The target is NADP-dependent isocitrate dehydrogenase from Gammaproteobacteria.

Target sequence: LALGASLEDLAIKTRDAKIKVLADTLSQANKDFLDNDKSPRRKVGELDPRGSHFYLAYYWVKALAEQTGNAELNAKFEPIYIELKANKDKIVKELNDA

Starting nanobody, numbered sequentially rather than by an antibody scheme: EVQLVESGGGLVQPGGSLRLSCAASGFTFSSYHMSWVRQAPGKGLEWIGRITKRGLTFYNPSLESLVTISRDNSKNTLYLQMNSLRAEDTATYYCARVADGSISPDDGMDYWGQGTTVTVSS

Predicted structure:
């Protein structure tokens, strides 16, 4: 959340449309992260920090792959999202060291 | 003039399948993300999914197992394949163009078709 606010502030100062898209998609990612983090088995304190960071990054990549605010970012993140989605369960398992 | 014309609706039995088409004209189809939305009688709009100009799809989680969105840029046509249809899938189905500047996956649509009606009934 703090990272999203910092990016938004920079966009206002520089009027850089690309930075604003990054901030807005991060806000969407935080929403998606929070909505899904309400699933059973406890709050933030029980999820491995590395696994939690992965989910936030995953939702940010997803939002960047879906958005139409910046075509360059959309094009860059589509293949990244496809790879992350295909490997999500494997990556989360490896990070949790279960 | 931007035009989106849906077709392929009709009556189908429960458990059946149906493929809807959306013919696009008046804009460079290959440059836009596209979306499908439906509206059941007496209900609000329900977003089905989005397909990027490169073919990557995003779906409403509640519908993901029932639908597949595809596009053919050479024919300026968007498709919705629906399988295992149930009575609750009875709705008017709309094709929509995603506006520039959309961040949220389920909004930001600037042009809509007239819709095609699908009725799932025995």
């Amino acid at each position: 959340l703090a990272l999203g606010a910092s990016l938004e502030d920079l966009a206002i100062k520089t009027r850089d449309a690309k930075i604003k898209v990054l901030a807005d998609t991060l806000s969407q990612a935080n929403k998606d992260f929070l909505d899904n983090d309400k699933s059973p088995r406890r709050k933030v304190g029980e999820l491995d920090p590395r696994g939690s960071h992965f989910y936030l990054a995953y939702y940010w990549v997803k939002a960047l792959a879906e958005q139409t605010g910046n075509a360059e970012l959309n094009a860059k993140f589509e293949p990244i999202y496809i790879e992350l989605k295909a490997n999500k369960d494997k990556i989360v398992k490896e990070l949790n060291d279960a | 003039e931007v035009q989106l014309v849906e077709s392929g609706g009709g009556l189908v039995q429960p458990g059946g399948s149906l493929r809807l088409s959306c013919a696009a004209s008046g804009f460079t189809f290959s440059s836009y993300h596209m979306s499908w939305v439906r509206q059941a009688p007496g209900k609000g709009l329900e977003w089905i999914g989005r397909i990027t100009k490169r073919g990557l799809t995003f779906y409403n989680p509640s519908l993901e197992s029932l639908v597949t969105i595809s596009r053919d840029n050479s024919k300026n046509t968007l498709y919705l394949q629906m399988n295992s249809l149930r009575a609750e899938d009875t709705a008017t189905y709309y094709c929509a163009r995603v506006a520039d500047g959309s961040i949220s996956p389920d909004d930001g649509m600037d042009y809509w078709g007239q819709g095609t009606t699908v009725t799932v009934s025995s």

All structures and binding outcomes here are predictions, with no experimental measurements behind them.

The first candidate put tyrosine in place of Lys53, a residue in the binder's CDR2 loop that only grazed the target's Ala71 and Asn74. Predicted binding was much weaker than for the starting sequence, which remained the working design. No reliable pose emerged, but a rigid ring may fit poorly where flexible lysine could bend away.

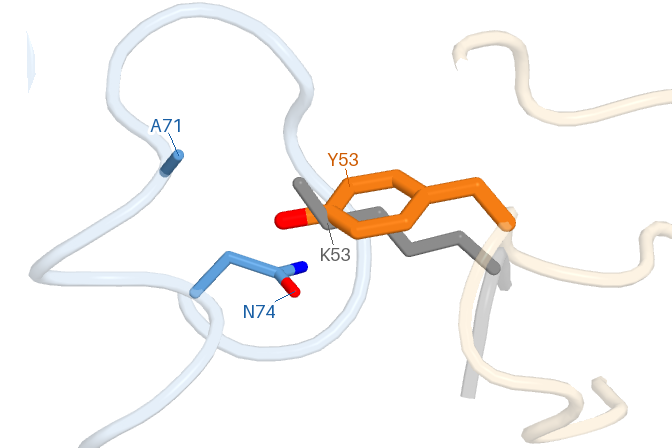
Tyrosine (orange) in place of the binder's Lys53 (gray), with the target's Ala71 and Asn74 in blue. Throughout, dashed lines are the polar contacts of just the one model drawn; the discussion ignores those that don't recur across predictions.

Next came tryptophan in place of Leu56, which rested against the target's helical Glu78, Tyr81 and Ile82. The modelled interaction got far weaker. The binder could not be placed with confidence; the double ring was probably too large for a surface that suited leucine.

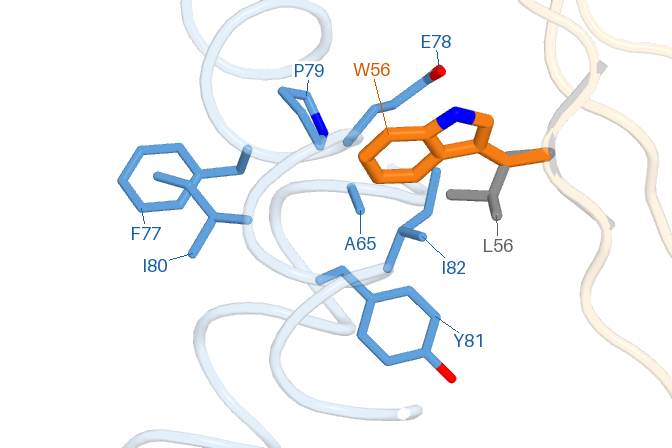
Tryptophan in place of Leu56, overlaid on the earlier pose near the target's Glu78, Tyr81 and Ile82.

Asparagine in place of Phe58 changed a CDR2 residue that lay against the target's Lys62, Ala65, Glu66 and Tyr81. This swap was predicted to destabilize the complex greatly. Its geometry was uncertain, but a small polar amide would hardly cover the surface that the phenyl ring had buried.

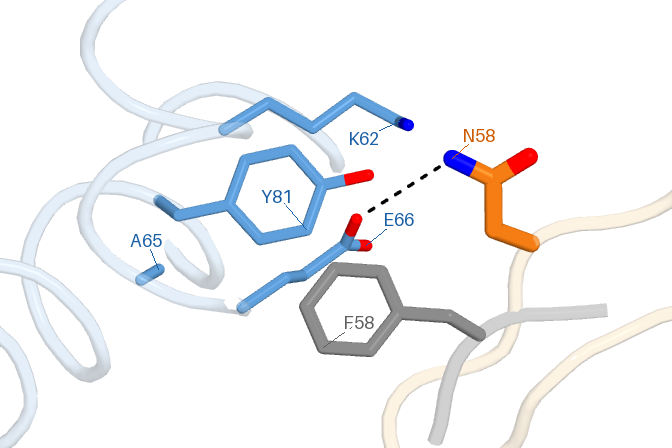
Asparagine in place of Phe58, with the target's Lys62, Ala65, Glu66 and Tyr81.

In CDR3, leucine was tried in place of Gly101, whose backbone hydrogen-bonded to Thr68 in a target loop. Predicted binding was much weaker, with no dependable pose. The branched, nonpolar side chain may have disturbed that backbone pairing without offering anything in return.

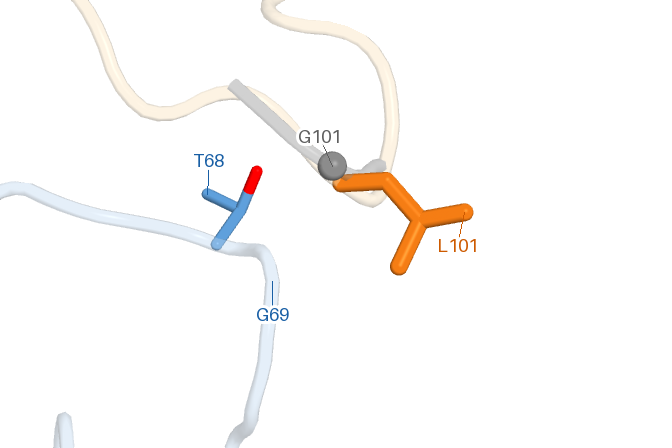
Leucine in place of Gly101, beside the target's Thr68 and Gly69.

Another candidate had histidine in place of Arg50, which donated a hydrogen bond to the backbone of the target's Glu66. The swap was predicted to diminish binding. New contacts could not be assigned, though histidine was plausibly too short to reach the same carbonyl.

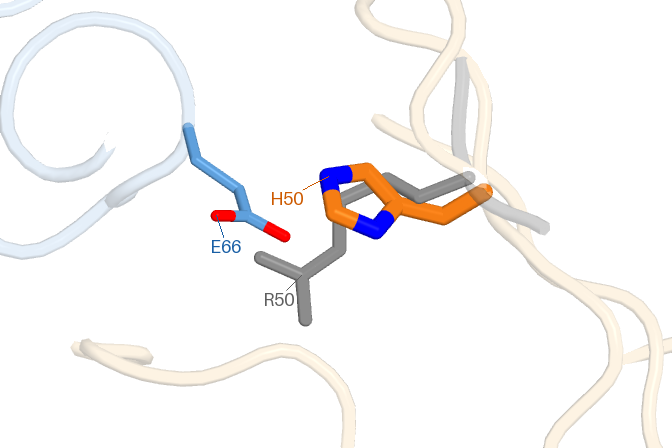
Histidine in place of Arg50, near the target's Glu66.

Leucine in place of Ser104 altered a CDR3 residue that just brushed the target's Gln28. The modelled interaction got weaker. Without a trustworthy pose the cause stayed open, but a lightly contacting position may still have little room to spare.

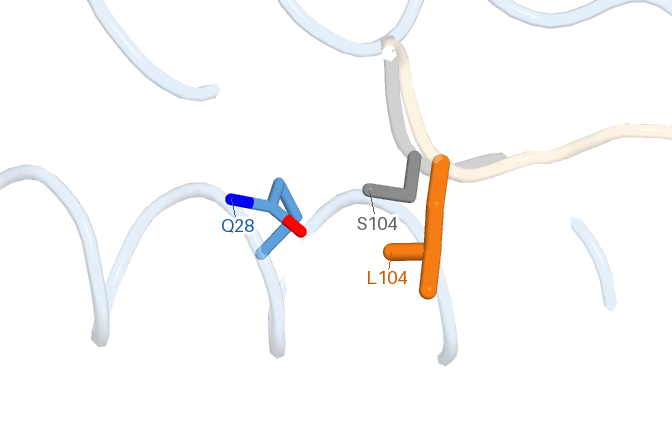
Leucine in place of Ser104, near the target's Gln28.

Lysine was then put in place of Arg54, which hydrogen-bonded to the target's Asn74, lay against Ala75 and formed a salt bridge with Glu78. Predicted binding was weaker, and the pose was unresolved. Since lysine kept the positive charge, the loss suggested a need for arginine's reach and its flat guanidinium group, which can engage several partners at once.

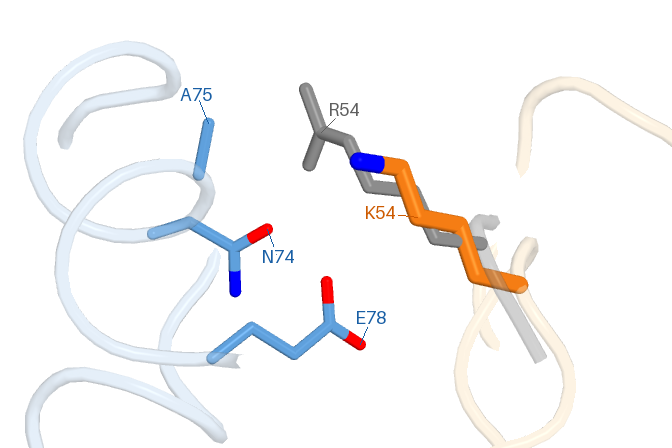
Lysine in place of Arg54, with the target's Asn74, Ala75 and Glu78.

Still on the starting sequence, tyrosine went in place of Gly101, the backbone partner of the target's Thr68. This was predicted to boost binding, and the candidate became the working design. The tyrosine settled against the target's Val21 and Gly69 and hydrogen-bonded to Asp24, while the binder's Asp100 gained a backbone hydrogen bond to Thr68. Given leucine's result here, the benefit probably came from a flat ring with a polar tip, and not from bulk alone.

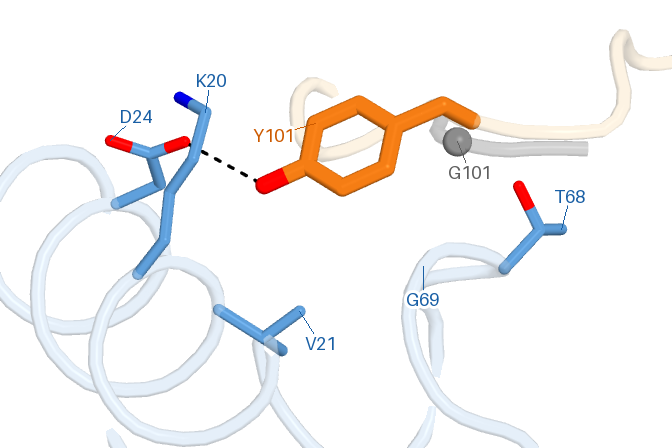
Tyrosine in place of Gly101, with the target's Val21, Asp24, Thr68 and Gly69.

With Tyr101 present, lysine was again tried in place of Arg54, which engaged the target's Asn74, Ala75 and Glu78. The modelled interaction got much weaker, and no convincing pose was found. The added CDR3 contacts apparently could not substitute for arginine's hold on this helix.

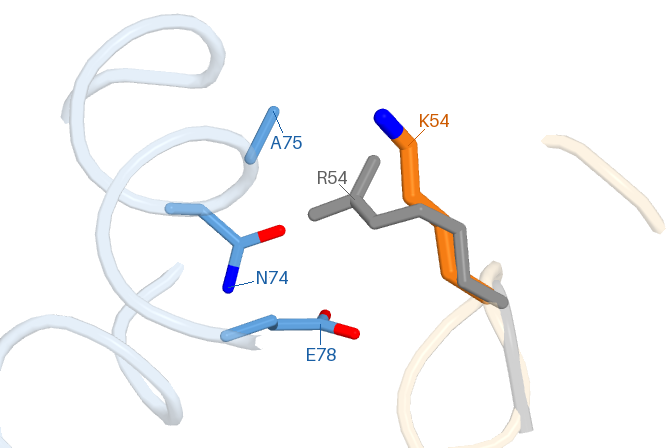
Lysine in place of Arg54, overlaid on the earlier pose beside the target's Asn74, Ala75 and Glu78.

Tyrosine in place of Asp100 changed a residue that met the target's Thr68 through a backbone hydrogen bond. It was predicted to diminish binding sharply, leaving the pose in doubt. A backbone contact does not explain this sensitivity; perhaps aspartate helped shape CDR3, or the ring crowded it.

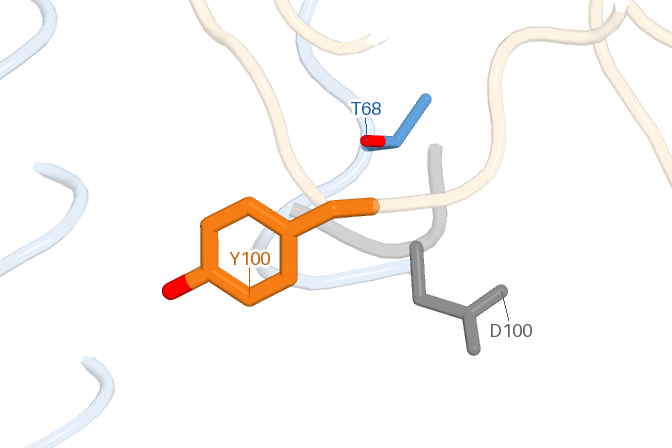
Tyrosine in place of Asp100, overlaid on the earlier pose near the target's Thr68.

The next swap was glutamate in place of Ser104, still in only glancing contact with the target's Gln28. Predicted binding was far weaker. There was no reliable structure to inspect, but both the added size and a negative charge near the target's Asp24 could have contributed.

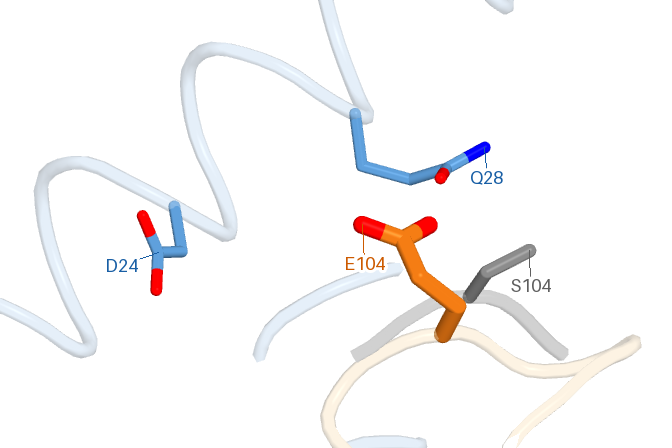
Glutamate in place of Ser104, overlaid on the earlier pose near the target's Asp24 and Gln28.

Glycine in place of Ala99 removed a methyl group from a residue whose backbone hydrogen-bonded to the target's Thr68. The swap was predicted to stabilize the complex and joined Tyr101 in the working design. Gly99 made the same bond, so the contacts did not explain the gain. Glycine's wider range of backbone angles may have let CDR3 settle with less strain.

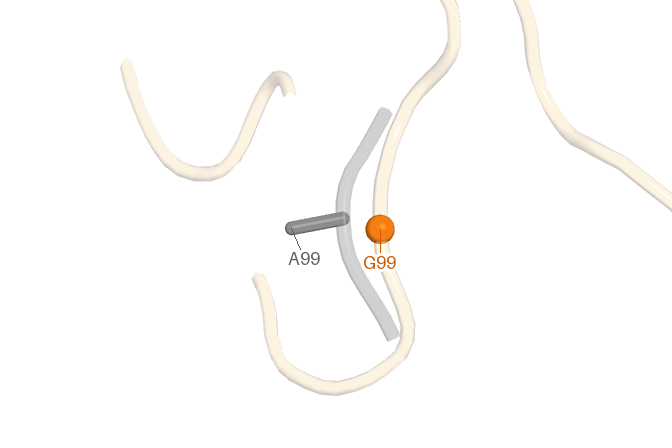
Glycine in place of Ala99, with no target residue close enough to be drawn.

Serine was tried in place of Thr52, which both hydrogen-bonded to and leaned against the target's Glu78. Predicted binding was essentially unchanged, and the working design kept threonine. Serine preserved the hydrogen bond but lost the packing, suggesting that the hydroxyl mattered more than the methyl group.

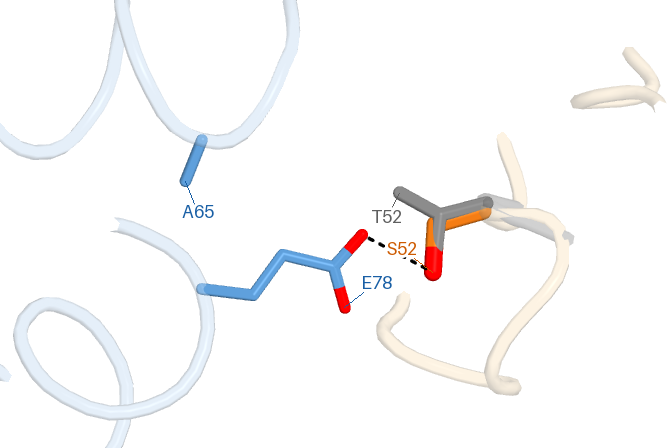
Serine in place of Thr52, with the target's Ala65 and Glu78.

Leucine in place of Arg50 revisited the residue bonded to the backbone of the target's Glu66. The modelled interaction got far weaker, and the binder's placement became uncertain. Leucine's side chain cannot donate a hydrogen bond, so this and the histidine result pointed to a need for a long donor, possibly a positively charged one.

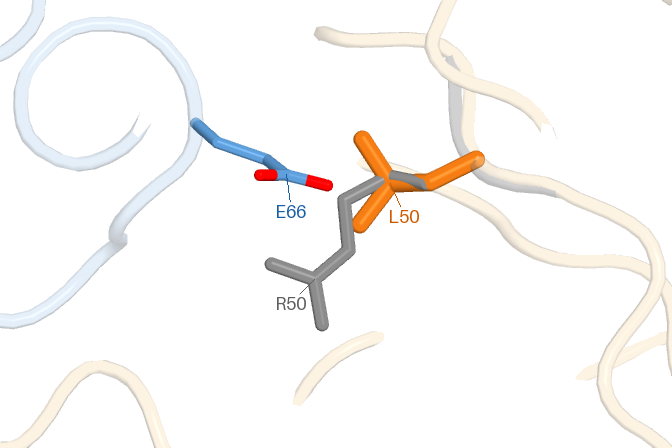
Leucine in place of Arg50, overlaid on the earlier pose near the target's Glu66.

Valine in place of Ile103 shortened a side chain lying on the target's helical Asp24 and Thr25. The modelled interaction held about steady, and isoleucine stayed. Valine kept both contacts and also touched the target's Gln67, while the binder's Pro105 lost contact with the target's Glu66. Either branched side chain seemed sufficient to cover this patch.

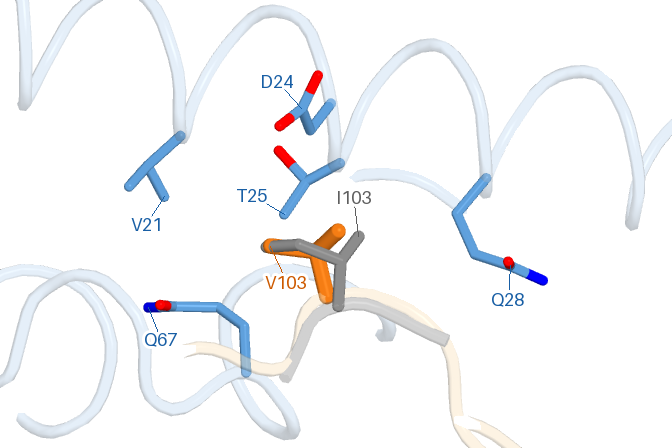
Valine in place of Ile103, with the target's Asp24, Thr25 and Gln67.

Glycine in place of Ile103 removed that same side chain from the target's Asp24 and Thr25. This was predicted to destabilize the complex severely, and no clear pose remained. Unlike valine, glycine probably left the helix surface uncovered, and it may also have loosened the loop.

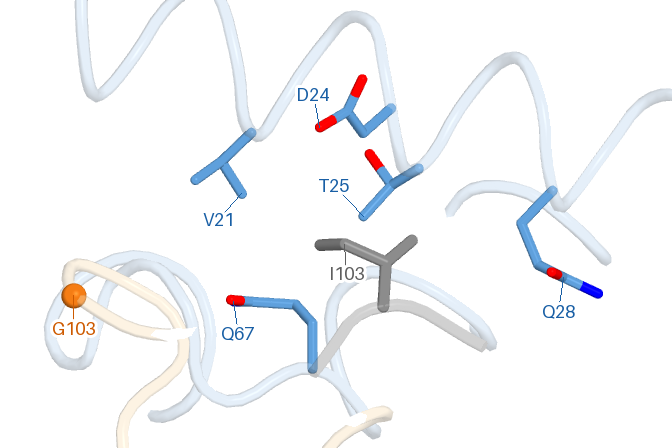
Glycine in place of Ile103, overlaid on the earlier pose near the target's Asp24 and Thr25.

Aspartate went in place of Ser104, which by now hydrogen-bonded to the target's Gln28 in the working design. Predicted binding was much weaker. Although its contacts could not be established, the result echoed glutamate's and suggested that even a short acid was unwelcome facing a target surface with acids of its own.

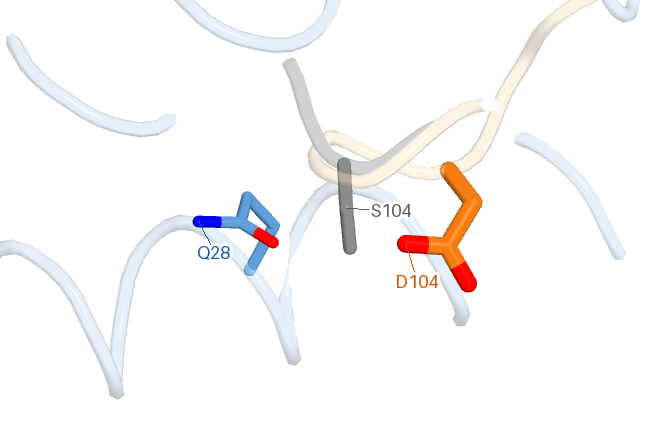
Aspartate in place of Ser104, beside the target's Gln28.

In CDR1, phenylalanine was put in place of His33, which rested on the target's Thr68. The modelled interaction got stronger, and the swap entered the working design. Phe33 kept that contact and also lay against the target's Glu66 and Asn74. A slightly larger, nonpolar ring likely filled this space better and cost less to remove from water.

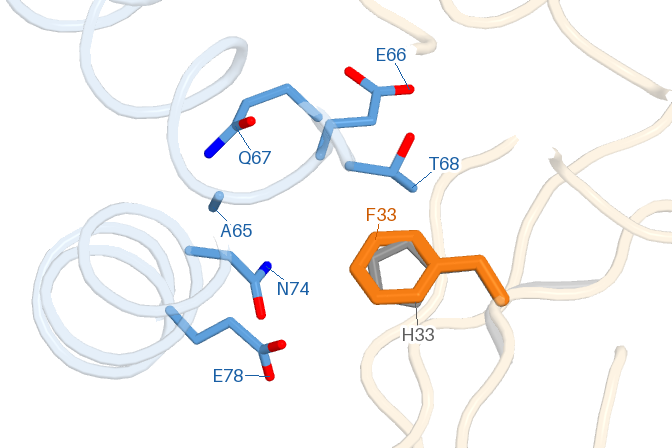
Phenylalanine in place of His33, with the target's Glu66, Thr68 and Asn74.

Glycine in place of Ser104 removed the side chain that hydrogen-bonded to the target's Gln28. Predicted binding was about the same, so serine was retained. Gly104 only skimmed the target's Gln28 and Glu66, and the binder's Pro105 lost its contact with Glu66. Alongside leucine and the two acids, this suggested that being small and uncharged mattered more than the hydrogen bond.

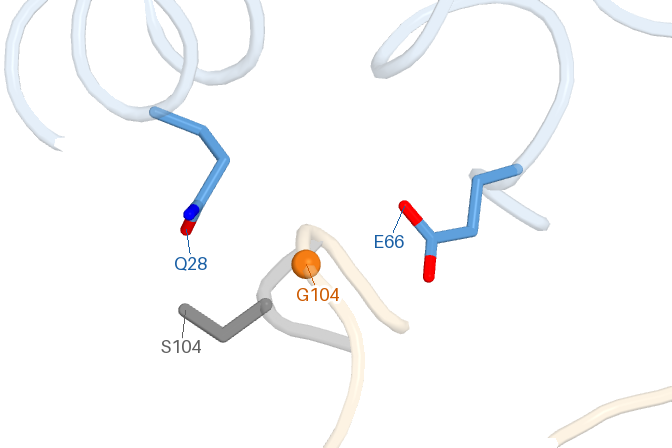
Glycine in place of Ser104, near the target's Gln28 and Glu66.

The best design overall carried phenylalanine in place of His33, glycine in place of Ala99 and tyrosine in place of Gly101. Its predicted binding was far stronger than the starting design's, and its interface was modelled with moderate confidence.

Final sequence: EVQLVESGGGLVQPGGSLRLSCAASGFTFSSYFMSWVRQAPGKGLEWIGRITKRGLTFYNPSLESLVTISRDNSKNTLYLQMNSLRAEDTATYYCARVGDYSISPDDGMDYWGQGTTVTVSS

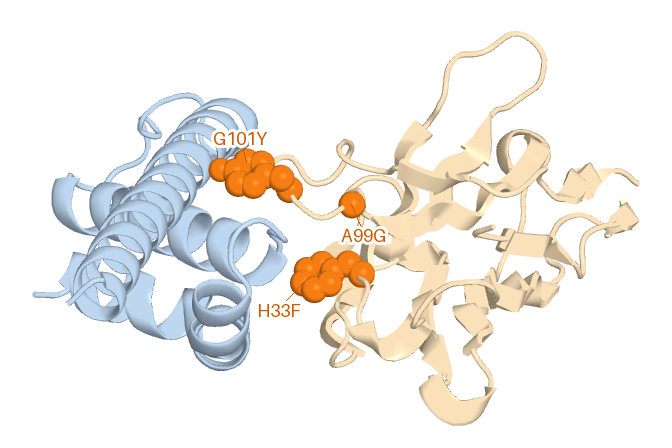
The whole final complex, with the target in pale blue, the binder in pale orange and the side chains that differ from the start as orange spheres.

Against this target, the predictions favored a binder that held the loop around the target's Thr68 with backbone hydrogen bonds and covered the nearby helices with well-fitted side chains. The binder's Gly99, Tyr101 and Ser102 supplied those bonds, with a nonpolar ring at position 33 alongside. Position 101 did best with tyrosine, whose ring and hydroxyl reached the target's Val21 and Asp24. Binder position 103 called for a branched hydrophobic residue, isoleucine or valine, and 104 for a small neutral one, serine or glycine.

In CDR2, the predictions favored arginine at 50 for the target's Glu66 backbone, and arginine at 54 with a small hydroxyl residue at 52 for the target's Glu78. The binder's Leu56 and Phe58 provided hydrophobic cover around the target's Tyr81. The binder's Pro105 also touched the target's Glu66, and framework Glu64 formed a salt bridge with the target's Lys85, but neither binder residue was varied.

The swaps to avoid, by these predictions, were large aromatics at binder positions 53, 56 and 100, shorter substitutes for either arginine, a small polar residue at 58, leucine at 101, glycine at 103, and bulk or negative charge at 104.